A nanobody and its variants against an alphaproteobacterial ATPase

The starting design is a 120-residue nanobody (VHH) that sits with all three CDR loops against a largely helical surface of its target, an ATPase from Alphaproteobacteria. All structures and binding effects here are computed, and would need experiments to confirm them.

Target sequence: MSDEFPEGPFAGPRGGALEGDPVRKSQELMRRNLTKRFYKDVTVELRDEGHVVLLDGRQVKTPGKVTLALPDARLAEAVAAEWRAQKTHIDPGVMHLTRIVNSGIEAVPAKHAEVADDIAGYAGTDLLCYRAQSPERLVLQQARHWDPVLAWAEETFGARFILAGGVMHVAQPPHSLEAIRAAVRAYDSLHLAALHTATTLTGSVLLALALTQGHLTPDAVWAAAFVDENWNAELWGADAEALQTRALKRQEFDAAAFVLGIG

Starting design: EVQLVESGGGLVQPGRSLTLSCAASGFVVELSVVGWYRQAPGKQRELVAAIEDGEIYYIDSVRGRFTISRDNAKNSIYLQMNSLRPEDTALYYCARGNRGDYDPSRPTYWGQGTQVTVSS

Predicted starting complex, target first:
């Protein structure tokens, strides 16, 4: 039904409804021969390079054969718990902490500035800045969840943002963008890998920073990230497959939140 | 800004090979969900292959014939297409996915596409 929402579950241009999202499509088509679990005991030890995870006494390495060594024992134990929880096969798709840590050790250090700039680039197109013009109840729900985060960003970083409607790009103040960029660049590689995950899952570097700096809980961030989807589900009902996909993404988000809470 | 530029398409005979390339800028390919889509005339765009967090996925009709890869140093994505068939004829797009379900500020980003035509 075309009223003030041209498309029910996807209240945007039909382009989104054309399944243009490779993430969603790859998750639907994923089939991979999983490696059989080859270890019995998972332990953590402190070594010269940091806390390492051992599978039957052998160190876990990243896919690029770098030693998986972590600066914090809680993180190492949480990674070890993922390896311990594998059943007959090792399923990387549910080992979210391991995947984030691999990125933080292997990929991010060599490209720290590029990763930080990718994350900070979300400030120029941040979810929180693109507001529904109708109906009024959706506008108020967005304001309820998003306005406090924008106020917090101004207080914390001196970063003010301009709100826009629809799909029109609005240039944000350069001072605000630079303030966010500086804040993001200050994180070490491990936190930056987790911040990248939180930012890309929510569509908002402002939400990811609010999470990292303790302004919002993980539940509050997740609710803010999905204001539009929750509104659509209230009106039209939610697709069971979409709910399951979001629940899997929530697991990845929780892993990122855990890493961002360390240190 | 995010940009994706495809190249390498062409007209080839059945059974031959092509390599498609995608030069990406504005984001880090290594940390992103990236993939190749194709759209045959009169059909909807369909996923062909994707890389998600280092894991590689293919649709069944191309498995064993196509290989997706990336060059992290060049921030580029490739699709090696072997044993091409007439049904592989399509406009091929490189794409970066948006991880959020409802994020109108960060839509899926597409290149302009490169045409592959498999014909006798």

Residues are numbered sequentially along each chain, not by an antibody scheme. In the binder's CDR1, Phe27 rests against target Asp118, Val28 against target Glu114 and Val115, and Leu31 against target Val115 and His196. Binder Glu30 touches target Ala107 and forms a salt bridge with target Lys111, which also shares a backbone hydrogen bond with framework Asn72.

In CDR2, Asp53 and Glu55 pair with target Arg99 and Arg32 respectively, though Asp53 also lies near the like charge of target Glu252. In CDR3, Arg96 pairs with target Asp118, while the binder's own Arg99 lies against target Thr200 and Leu201 and pairs with Glu252. This design is the current lead until a variant improves on it.

Problem 1. Gain, loss or no change from V28W in CDR1 together with G97Y in CDR3?

Solution. A large predicted loss. Binder Val28 fits against target Glu114 and Val115, while binder Gly97 has no lasting contact. With both enlarged, the nanobody cannot be placed reliably. The rings may be too bulky, but neither mutation can be blamed separately.

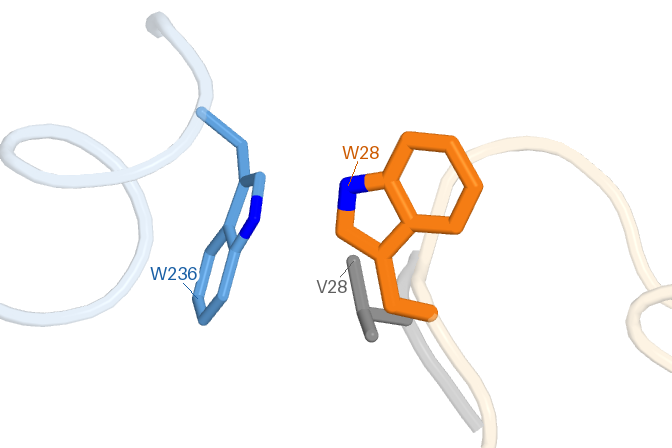
V28W with target Trp236; in the close-ups, the old side chain is gray, the new one orange and target residues blue. Dashes in these pictures mark polar contacts in a single prediction; a bond that most other predictions lack is treated as absent in the text.

Problem 2. Does F27Y in CDR1 compromise recognition of the target?

Solution. Yes, predicted recognition is severely compromised. Binder Phe27 lies against target Asp118, and although tyrosine adds only a hydroxyl, the variant has no dependable binding position. The ring's surroundings may not accept an extra polar group.

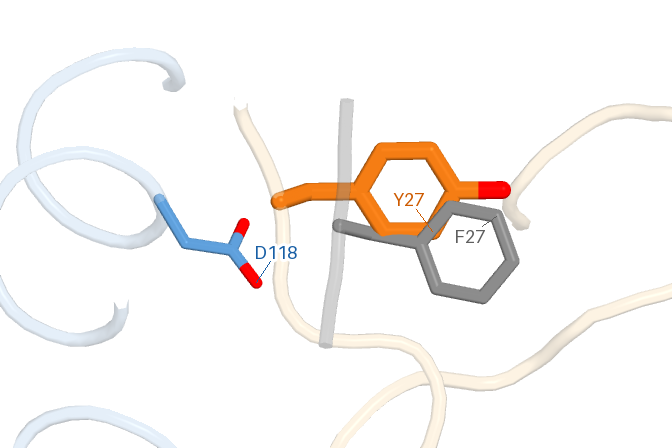
F27Y with target Asp118.

Problem 3. Could F27N cost the binder some of its grip on the target?

Solution. Yes, the modelled grip loosens greatly. A small polar amide replaces the ring beside target Asp118, and the new contacts are uncertain. Taken with the tyrosine result, this suggests a preference for a nonpolar ring.

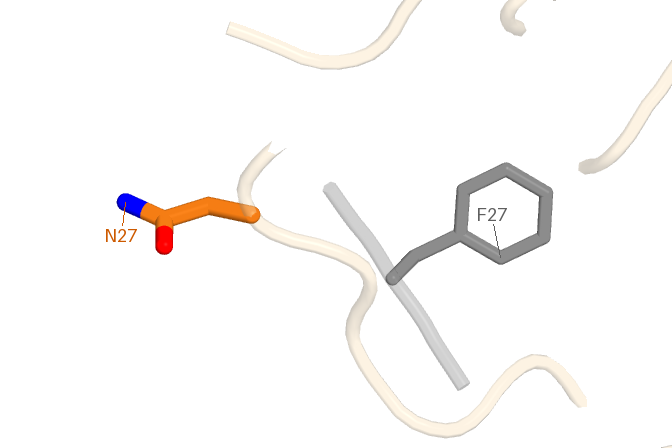
F27N, with no target residue near enough to be drawn.

Problem 4. Is there any binding benefit from L31T in CDR1?

Solution. None. It is predicted to be a major liability. Binder Leu31 nestles against target Val115 and His196, whereas the threonine variant finds no convincing fit. A shorter, more polar side chain probably cannot cover the same surface.

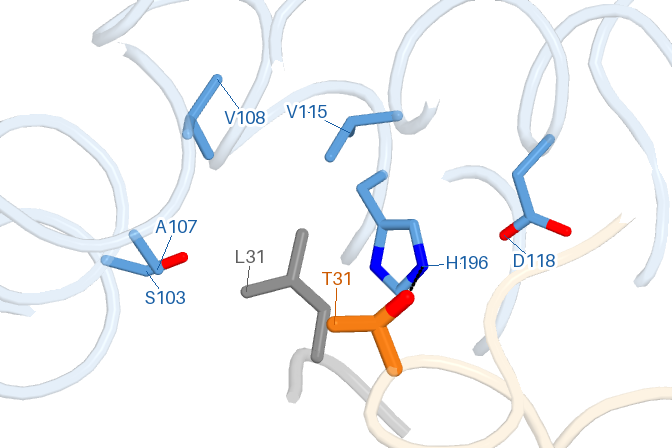
L31T among target residues including Ala107, Val115, Asp118 and His196.

Problem 5. Gain, loss or no change from E52P in CDR2 with G97R in CDR3?

Solution. A predicted loss. Neither original residue touches the target consistently, and the variant's placement is uncertain, so contacts do not explain the result. Adding proline and removing glycine both restrict the backbone, and either might disturb a loop.

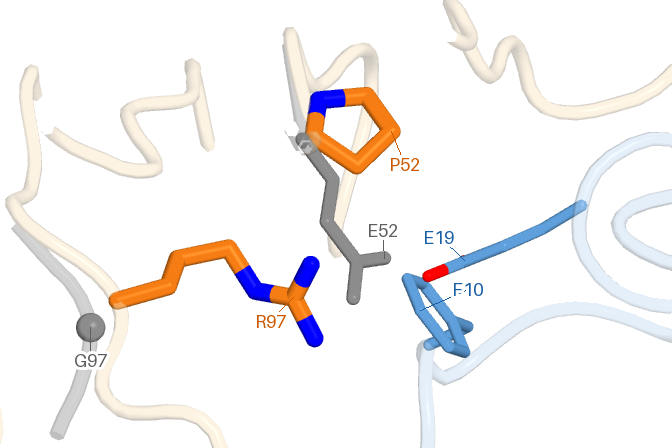
E52P and G97R with target Phe10 and Glu19.

Problem 6. Do E30Y in CDR1 and R96S in CDR3 compromise recognition of the target?

Solution. Yes, recognition is expected to suffer badly. In the current lead, Glu30 pairs with target Lys111 and Arg96 with target Asp118. Neutral replacements can form neither salt bridge, and no trustworthy arrangement emerges. The lost charges are a plausible cause, though the two effects cannot be separated.

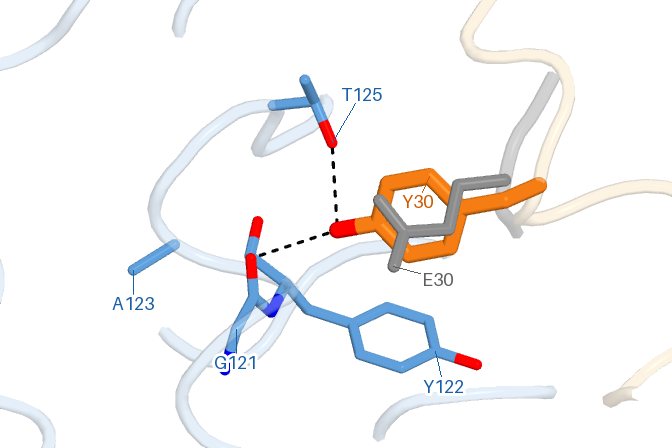
E30Y with target Gly121, Tyr122, Ala123 and Thr125.

Problem 7. Could G100D in CDR3 cost the binder some of its grip?

Solution. No, the predicted grip tightens. Binder Gly100 only grazes target Thr200, Leu201 and Lys249, and aspartate extends that light contact to target Thr202 and Gly203. The nanobody shifts, bringing its Val28 against target Lys111. The new negative charge may suit nearby Lys249, although no salt bridge appears. G100D is carried forward in the current lead.

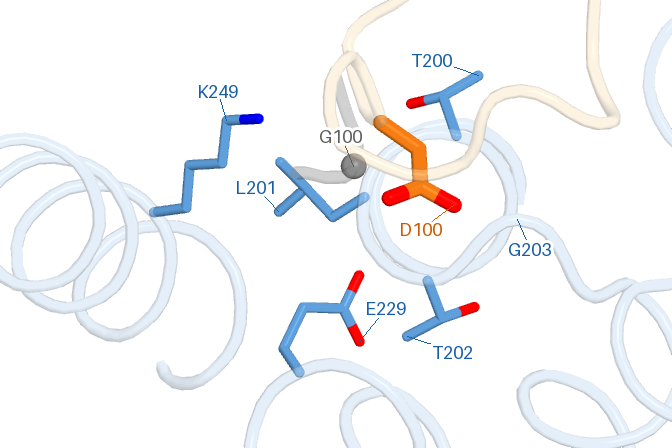
G100D with target Thr200, Leu201, Thr202, Gly203, Glu229 and Lys249.

Problem 8. Is there any binding benefit from F27K in CDR1 with R99N in CDR3?

Solution. None. The pair is a serious computed liability. In the current lead, Phe27 only brushes target Asp118. Binder Arg99 rests on target Thr200 and Leu201, makes a backbone hydrogen bond with Lys249 and pairs with Glu252. The variant has no reliable placement. Asparagine lacks arginine's reach and charge, but the earlier Phe27 results suggest that losing the ring could be enough.

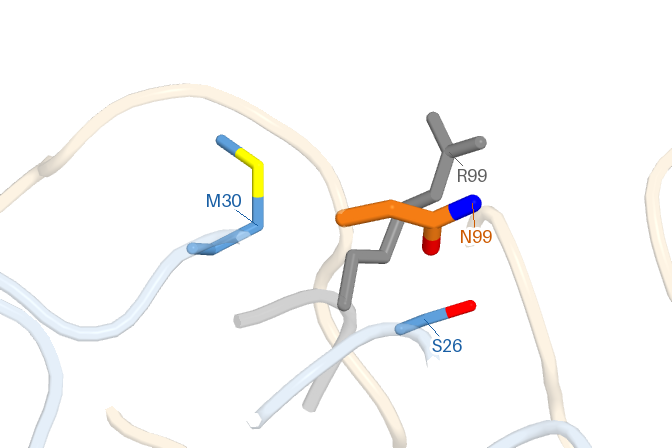
R99N with target Ser26 and Met30.

Problem 9. Gain, loss or no change from S32H in CDR1 with G54V in CDR2?

Solution. A predicted gain. Binder Ser32 and Gly54 have no steady partners on the target. The new His32 lies against target Asp118 and His196 and hydrogen bonds to both, as its polar ring allows, while Val54 makes a nonpolar contact with target Pro92.

As the nanobody resettles, its Val28 trades the contact with target Lys111 for a backbone hydrogen bond to target Asp118. Binder Asp53 escapes the like charge of target Glu252, and binder Arg96 loses its salt bridge to Asp118. Both mutations plausibly fill unused space, so neither takes sole credit. Both join G100D in the current lead.

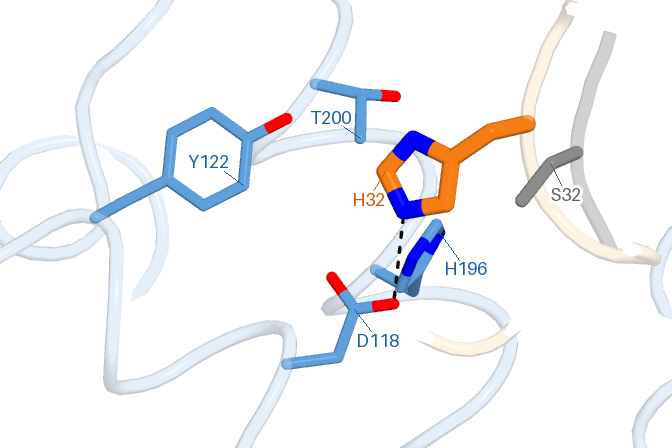
S32H with target Asp118, Tyr122, His196 and Thr200.

Problem 10. Does I51H in CDR2 compromise recognition of the target?

Solution. No, predicted recognition is essentially unaffected. Binder Ile51 touches target Pro13, while histidine keeps no regular contact, and a shift puts binder Asp101 near the like charge of target Glu229. The Pro13 contact therefore seems dispensable. With nothing gained, the current lead keeps Ile51.

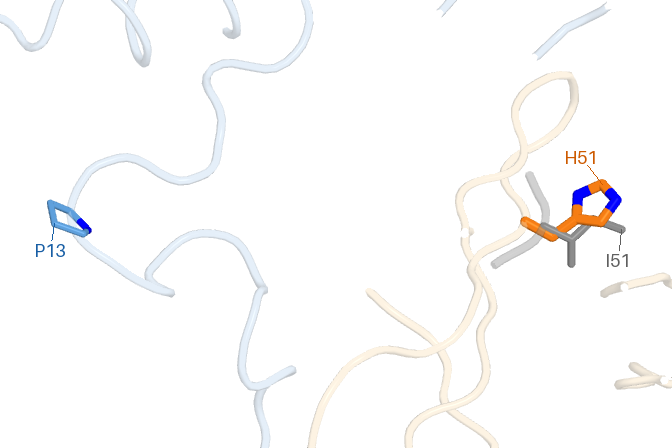
I51H with target Pro13.

Problem 11. Could P104L in CDR3 cost the binder some of its grip?

Solution. No, the modelled grip tightens. Binder Pro104 has no lasting target contact, but leucine reaches the nonpolar ring of target Pro22. The nanobody moves, so that its Val54 meets target Arg99 and its Asn98 makes a backbone hydrogen bond with target Tyr122.

Binder Arg99 gives up its packing against target Thr200 and Leu201 and its salt bridge with Glu252, and hydrogen bonds to the Leu201 backbone instead. The gain may come from the new nonpolar contact, from freeing the loop of proline, or both. P104L joins the current lead.

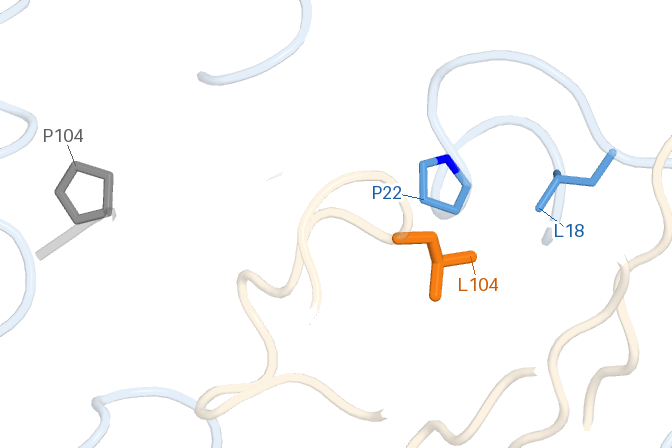
P104L with target Leu18 and Pro22.

Problem 12. Is there any binding benefit from F27S in CDR1?

Solution. None. It is a large predicted liability, and how the variant sits is unclear. The faint contact of binder Phe27 with target Asp118 does not explain so large an effect. The ring may instead support the shape of CDR1, which would fit every replacement tried here.

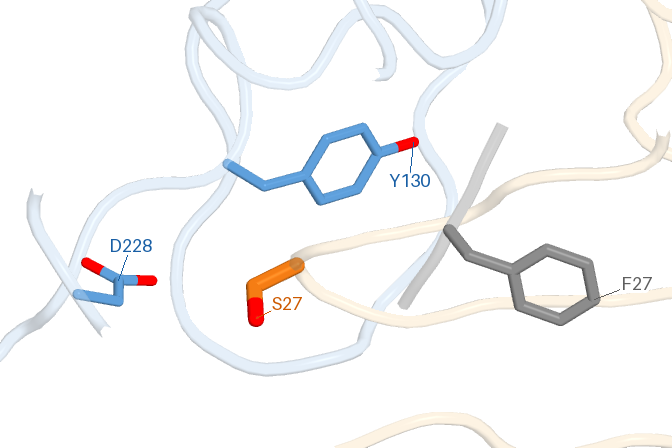
F27S with target Tyr130 and Asp228.

Problem 13. Gain, loss or no change from V28R in CDR1?

Solution. A large computed loss. Binder Val28 sits against target Glu114 and Val115, with a backbone hydrogen bond to Asp118. Arginine could in principle pair with either acid, yet the variant finds no credible fit. Its long side chain may lack room so close to the helix.

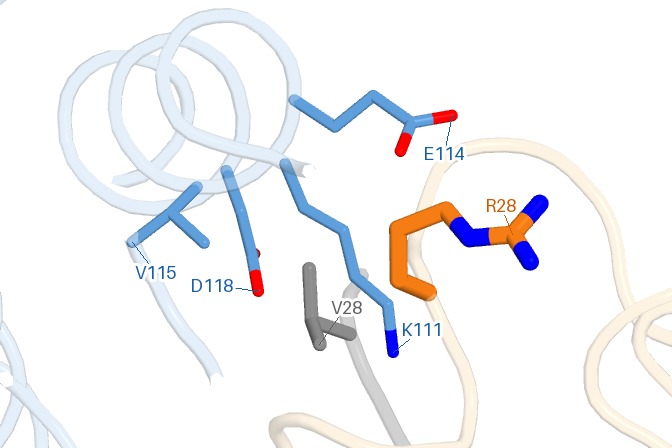
V28R with target Lys111, Glu114, Val115 and Asp118.

Problem 14. Does V28Y compromise recognition of the target?

Solution. Yes, predicted recognition falls sharply. A broad ring replaces the compact valine beside target Glu114 and Val115, leaving the binding position in doubt. As with tryptophan and arginine, crowding is a likely cause.

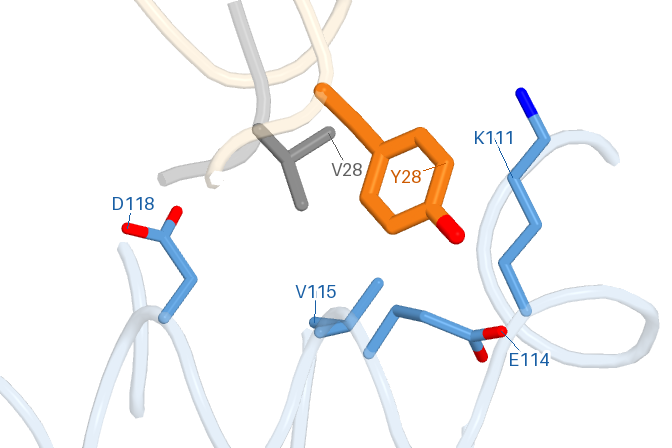
V28Y with target Lys111, Glu114, Val115 and Asp118.

The best overall is design 11, which carries S32H, G54V, G100D and P104L. Its interface is confidently modelled, and it is predicted to bind far better than the start.

Final design: EVQLVESGGGLVQPGRSLTLSCAASGFVVELHVVGWYRQAPGKQRELVAAIEDVEIYYIDSVRGRFTISRDNAKNSIYLQMNSLRPEDTALYYCARGNRDDYDLSRPTYWGQGTQVTVSS

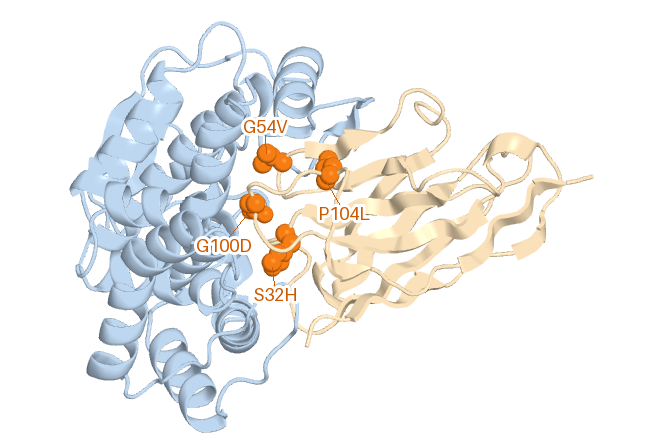
The whole final complex, with the target pale blue, the binder pale orange and the side chains that differ from the start as orange spheres.

Against this target, the predictions favor a closely fitted CDR1. That means phenylalanine at binder position 27, a compact valine at 28 against target Glu114 and Val115, and leucine at 31 against target Val115 and His196. They also favor, as a pair, a hydrogen-bonding histidine at 32 for target Asp118 and His196 and a small nonpolar valine at 54 for target Pro92. In CDR3, they prefer aspartate at 100 and a leucine at 104 that reaches target Pro22.

The final model also pairs binder Glu52 and Asp53 with target Arg99 and joins the backbones of binder Ile56 and target Gly16. Binder Arg96 hydrogen bonds to target Tyr122, and binder Arg99 to the target backbone at Leu201, Thr202 and Ala225, though none of these roles is tested alone. The predictions argue against polar replacements at binder position 27, bulky side chains at 28 and a short polar one at 31. Less certainly, since those mutations come in pairs, they discourage enlarging binder Gly97 or removing the charges at 30, 52, 96 and 99.